Interviewer: The target comes from endonuclease MutS2: MKVEIDIHGLTEQMAIKTLEKFIVSCDKSISEIVVIHGYHGGNALKDMVRNPNKLRSKKIRKRKLSLNQGETILQLY

The starting binder is a nanobody, numbered sequentially along its chain: QVQLQESGGGLVQPGGSLRLSCAASGLISGLNFMSWYRQAPGKERELVATTSMISPNPQYADSVKGRFTISRDNAKNTVSLQMNSLKPEDTAVYYCNLLDLGEDEPEQYWGQGTQVTVSS

Here is the predicted structure of the unmutated complex.
């Protein structure tokens, strides 16, 4: 199942913590997370979500880039 | 501590409808998801539907899309699942779930479950 989480409007630090807590809590029936981060107000959240050194998790299999620059898809194990 | 109480399960014929309800009591942050899971005998638990204050749209398992509708009353901290066009494969124990992301650690709460049986 694919689920969405909207982090735009959060600080980068809060977004990292919120995403880490959400990812660790995902049931195995959740296969993908659509992270809605935006891009018009800056790229800090987009760059963080797409950077494995900033958003770290062993549950992330792949960070799928999208033509929609306002979102990133995290594929989970 | 948050407590969840489900209601609305029962026995229904194929093609019938049921409405499940779940009331949450206790302190809940604004960073939360309320969800319905189900578990059929001999199968693993699966997410059916989810809604949150931090997601723009409800999300559904492919097997229930167009038949089930999740809705939430934030004033009452109540989530409902309208289940239409029920099929025998929808037979399961349905669990309400709350995931609260507002604390240092994620907090997850489960209801006791309500049985849904779809049989002729």
């Amino acid at each position: 199942m694919k689920v969405e989480i909207d982090i735009h409007g959060l600080t980068e630090q809060m977004a990292i913590k919120t995403l880490e807590k959400f990812i660790v809590s995902c049931d195995k029936s959740i296969s993908e997370i659509v992270v809605i981060h935006g891009y018009h107000g800056g790229n800090a959240l987009k760059d963080m979500v797409r950077n494995p050194n900033k958003l770290r998790s062993k549950k992330i299999r792949k960070r799928k880039l999208s033509l929609n620059q306002g979102e990133t898809i995290l594929q989970l194990y | 501590q948050v407590q969840l109480q489900e209601s609305g399960g029962g026995l229904v014929q194929p093609g019938g409808s049921l409405r499940l309800s779940c009331a949450a009591s206790g302190l809940i942050s604004g960073l939360n998801f309320m969800s319905w899971y189900r578990q059929a005998p001999g199968k693993e638990r699966e997410l059916v539907a989810t809604t949150s204050m931090i997601s723009p749209n409800p999300q559904y398992a492919d097997s229930v899309k167009g038949r089930f509708t999740i809705s939430r009353d934030n004033a009452k901290n109540t989530v409902s699942l309208q289940m239409n066009s029920l099929k025998p494969e929808d037979t399961a124990v349905y669990y309400c779930n709350l995931l609260d992301l507002g604390e240092d650690e994620p907090e997850q709460y489960w209801g006791q479950g309500t049985q849904v049986t779809v049989s002729s």

Where does it sit?

Designer: Across the target's first strand and a helix. Binder CDR2 follows the strand from V3 to D6, CDR3 covers target K21, F22 and S25 on the helix, and binder F33 spans target I5 and F22. Framework E44 and R45 form salt bridges with target K28 and D27. All structures and outcomes here are computed rather than measured, and may not reflect real binding.

Interviewer: Call the best design so far the template. Does the L31A, L101S, D104T, P106T variant weaken or strengthen association?

Designer: It weakens predicted association greatly. In CDR3, L101 lies against target K21 and F22, and P106 against K21, while binder L31 and D104 only graze the helix. The variant has no reliable placement, possibly because it loses nonpolar surface, but no single mutation can be blamed.

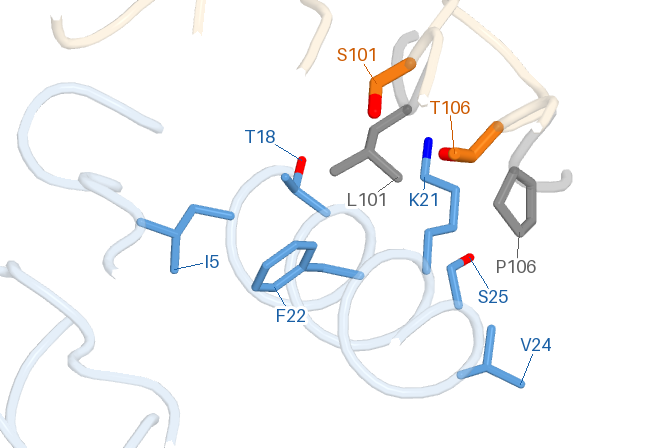
P106T and L101S, laid onto the earlier pose near target K21 and F22, with old side chains gray, new ones orange and target residues blue. Throughout, dashed lines are the polar contacts of just the one model drawn; the text counts only contacts that most of the models share.

Interviewer: Does combining N57Y, Q59K, G102W and P106Y weaken binding?

Designer: Yes, predicted binding falls sharply. In the template, Q59 rests on target V3 and E4, and P106 on K21, while binder N57 and G102 make marginal contact. Three new aromatic rings may crowd the loops, though the complex is too uncertain to tell.

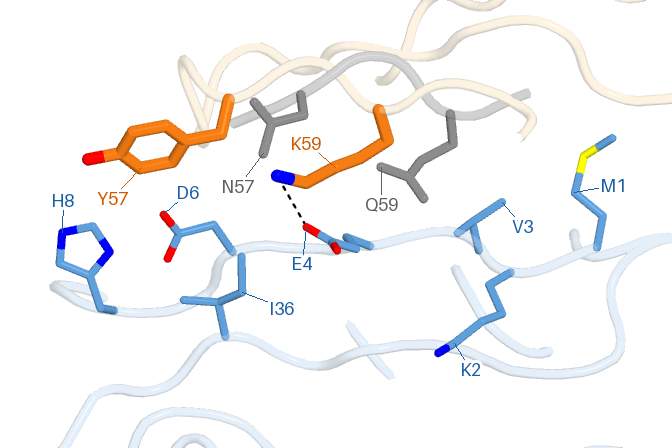
Q59K and N57Y near target V3 and E4.

Interviewer: Characterise the outcome of F33W, L99F, L101W and D104G.

Designer: Severely impaired binding is predicted. Binder F33, L99 and L101 all meet target F22. Enlarging them together may overfill that space, and glycine may loosen CDR3. No dependable arrangement emerges.

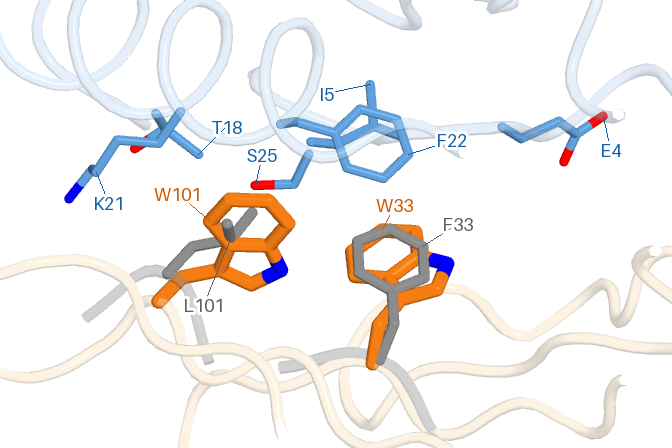
L101W and F33W, laid onto the earlier pose near target I5, K21 and F22.

Interviewer: Is I54A with L99I a downgrade from the template?

Designer: Yes, a predicted downgrade. Binder I54 touches target I5 and forms a backbone hydrogen bond with D6. Alanine keeps neither contact, and binder S55 loses its bond to target E4. Isoleucine at 99 retains target S25 but misses F22. Both sites may need a longer nonpolar reach.

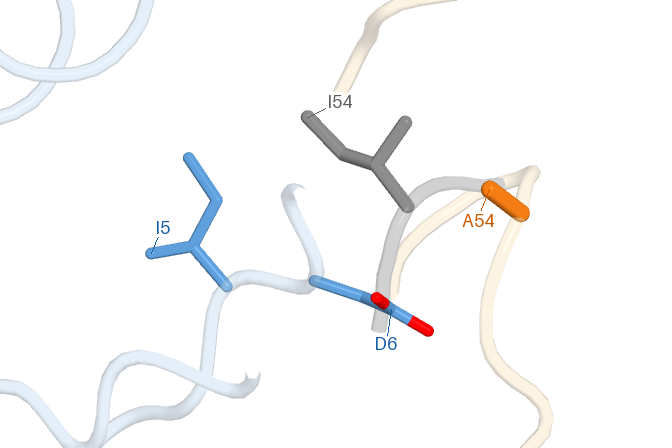
I54A beside target I5 and D6.

Interviewer: Does Q59N leave affinity intact?

Designer: Yes, predicted affinity is about the same. The shorter CDR2 amide keeps target V3, adds K2 and hydrogen-bonds to the E4 backbone. These contacts bring no clear advantage, so the template keeps Q59.

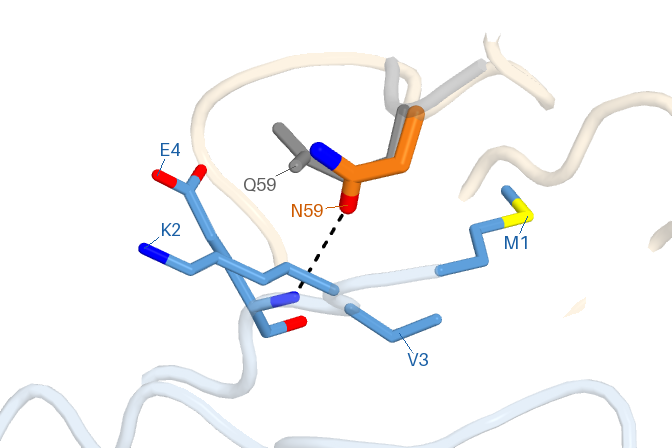
Q59N beside target K2, V3 and E4.

Interviewer: Does L101I weaken or strengthen association?

Designer: It weakens it drastically in the prediction. Leucine covers target K21 and F22 while its backbone bonds to K21, but with isoleucine the binder cannot be placed reliably. The two are equally large, so branching next to the backbone is the likely problem.

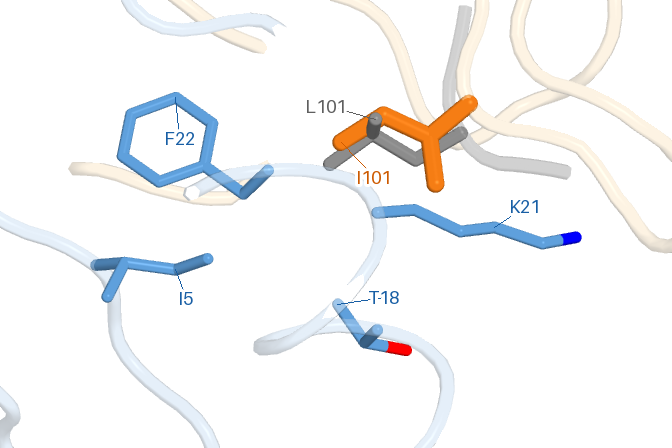
L101I near target K21 and F22.

Interviewer: Does P56H with G102D weaken binding?

Designer: Yes, it is predicted to. In CDR2, P56 sits against target E4 and I36, whereas histidine finds no lasting partner, and binder I54 loses target I5 and D6. Position 102 only brushes target K21 either way, which suggests the trouble lies in CDR2.

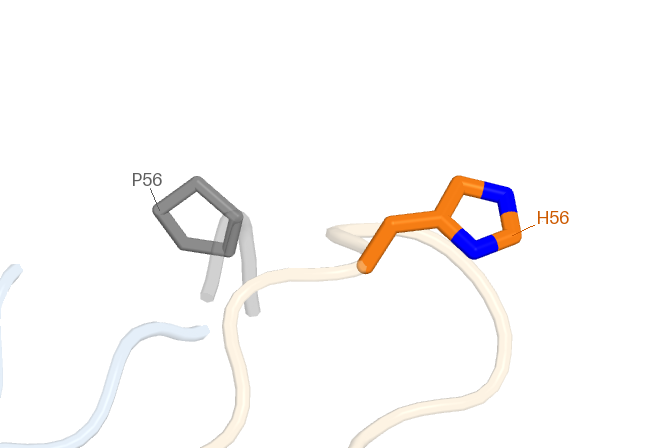
P56H, with the old binder laid onto the new pose and no target residue close enough to draw.

Interviewer: Characterise the outcome of L31M with P56R.

Designer: Improved predicted binding, making this the template. In CDR1, methionine settles against target T18, which leucine hardly reaches. R56 keeps target I36 and gains a backbone hydrogen bond to E4, plausibly because arginine has the backbone NH that proline lacks. Binder S55 loses its E4 bond, and the bond to target K21 shifts from binder E103 to G102. Either mutation could supply the gain.

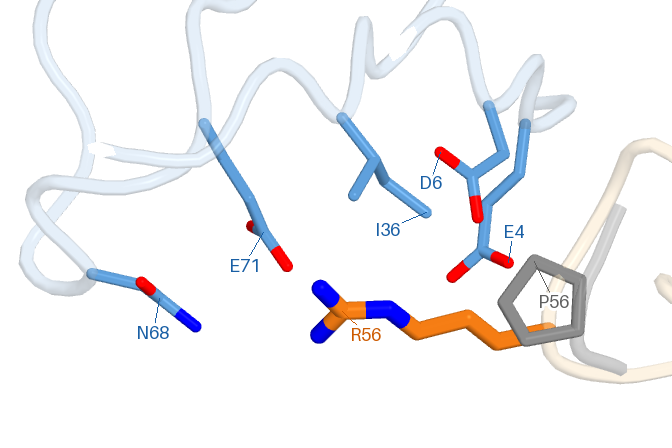
P56R near target E4, I36 and E71.

Interviewer: Should L99N, E103L, D104N and P106L together be considered a downgrade?

Designer: Yes, a large predicted downgrade. L103 gains a backbone bond to target K21, L106 adds S25, and N104 stays peripheral. But polar N99 gives up target F22, and binder L47, T50 and R56 lose interactions. The additions apparently cannot offset those losses.

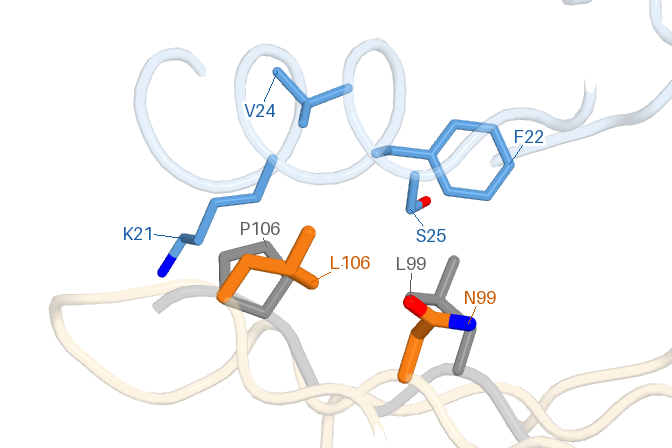
P106L and L99N near target K21, F22 and S25.

Interviewer: Do M31L, F33Y, R56P and N57K leave affinity intact?

Designer: No, predicted affinity drops steeply, with no trustworthy placement. This reverses both accepted mutations, alters the ring against target I5 and F22, and replaces N57, whose backbone bonds to target E4 in this template. Their effects cannot be separated.

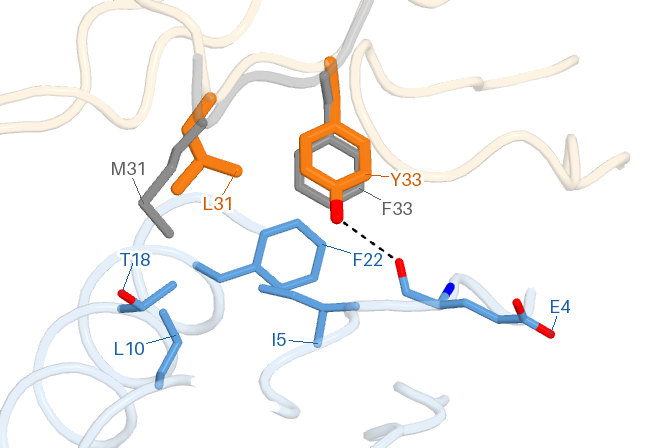
F33Y and M31L near target I5, T18 and F22.

Interviewer: Does F33Y alone weaken or strengthen association?

Designer: It greatly weakens modelled association. Tyrosine adds a hydroxyl to the CDR1 ring lying against target I5 and F22. Burying a hydroxyl is costly without a partner, and this template may not offer one, though the variant's structure is too uncertain to confirm that.

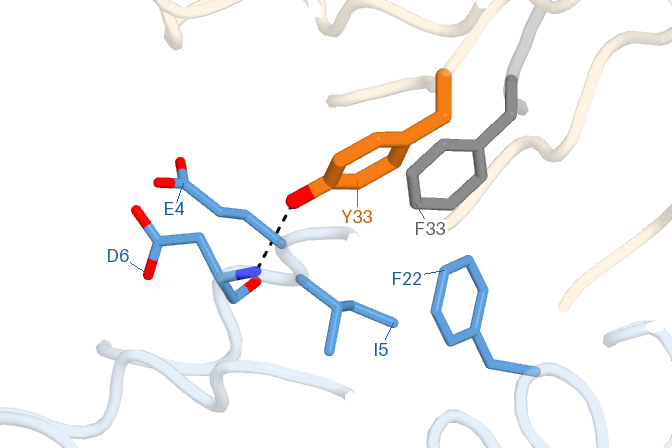
F33Y near target E4, I5 and F22.

Interviewer: Does E103G weaken binding?

Designer: No, it strengthens predicted binding and joins the template. Glutamate only skims target K21, whereas glycine bonds to it through the backbone, taking over from binder G102. Glycine's flexibility may let CDR3 settle more comfortably, although framework Y37 loses contact with target D27.

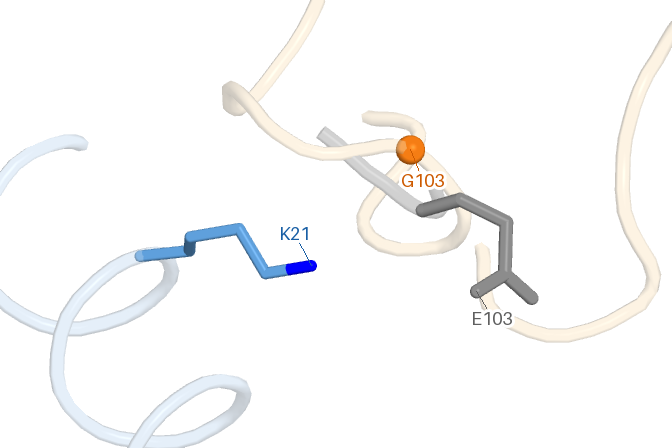
E103G beside target K21.

Interviewer: Characterise the outcome of R56Q.

Designer: Impaired binding is expected. In this template, R56 forms salt bridges with target E4 and E71, besides its backbone bond and its contact with I36. Neutral glutamine holds none of these, and binder I54 detaches too. The charge probably helps anchor CDR2.

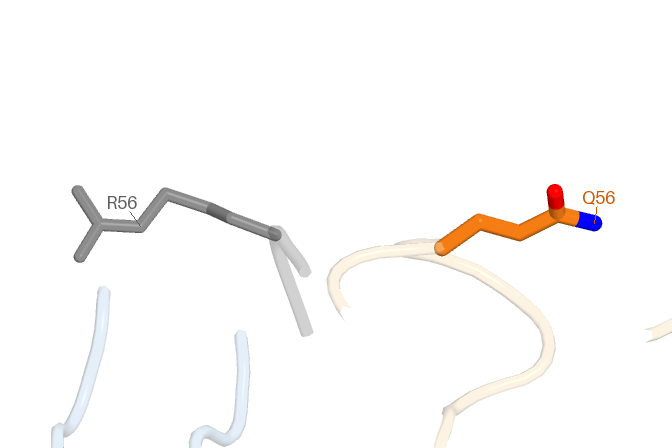
R56Q, with the old binder laid onto the new pose and no target residue near enough to show.

Interviewer: Is F33Y with Q108H a downgrade?

Designer: Yes, a computed downgrade. Y33 now keeps target F22 and hydrogen-bonds to the E4 backbone, but binder I54 loses target I5 and D6, and framework L47 loses its bond to target S29. Position 108 in CDR3 remains at the fringe of target S25.

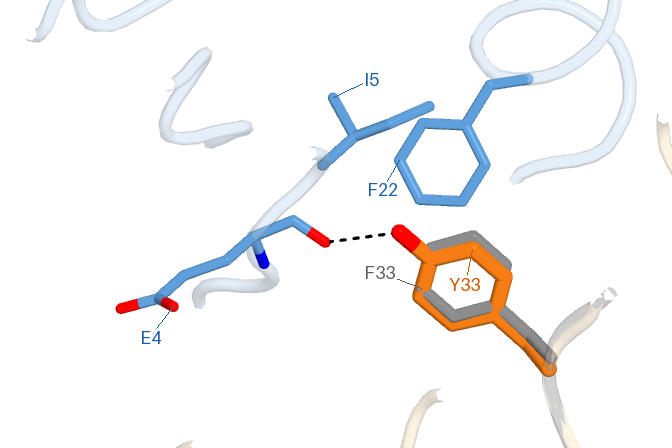
F33Y beside target E4, I5 and F22.

Interviewer: Do F33Y, M53R, I54L and N57T leave affinity intact?

Designer: Predicted affinity actually increases, and all four enter the template. Y33 again bonds to the target E4 backbone, while L54 preserves the contacts with I5 and D6. Binder S55 gains a bond to E4, and Y37 regains target D27. Binder R53 has no stable contact and T57 very little. The altered CDR2 may accommodate tyrosine better, but no mutation earns the credit alone.

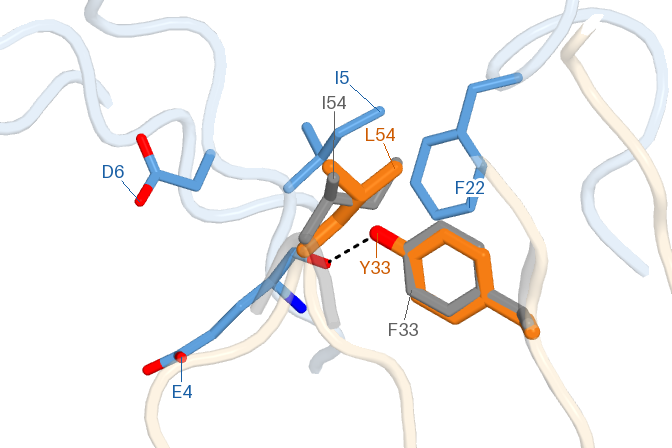
F33Y and I54L near target E4, I5, D6 and F22.

Interviewer: Does Q108S weaken or strengthen association?

Designer: It weakens predicted association. Serine loses glutamine's faint touch on target S25, and framework E44 no longer rests against target K28. Such small changes do not explain the result well.

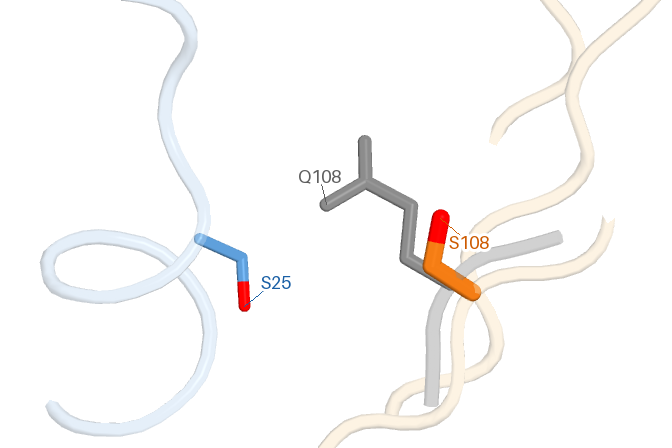
Q108S near target S25.

Interviewer: Which design comes out best?

Designer: The one carrying L31M, F33Y, M53R, I54L, P56R, N57T and E103G, with a confident interface and far better predicted binding than the start: QVQLQESGGGLVQPGGSLRLSCAASGLISGMNYMSWYRQAPGKERELVATTSRLSRTPQYADSVKGRFTISRDNAKNTVSLQMNSLKPEDTAVYYCNLLDLGGDEPEQYWGQGTQVTVSS

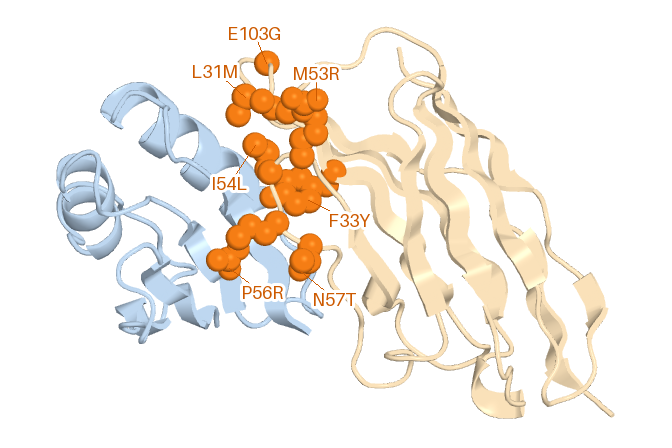
The whole final complex, with the target pale blue, the binder pale orange and side chains that differ from the start as orange spheres.

Interviewer: What does this target want from a binder?

Designer: On the helix, the predictions favor leucines at binder 99 and 101 against target F22, with G103 and P106 at target K21, and M31 reaching T18. Along the strand, they favor a sizeable aliphatic residue at 54 and arginine at 56 for target E4 and E71. The best design also keeps framework E44 and R45 opposite complementary charges, and L47 against target M1 and I30.

Position 33 carries an aromatic ring, but tyrosine is favored only alongside the CDR2 changes. The predictions argue against isoleucine at 101, glutamine at 56 and serine at 108. Less certainly, since those mutations come in groups, they discourage shrinking 54 or surrounding target F22 with polar or much bulkier side chains.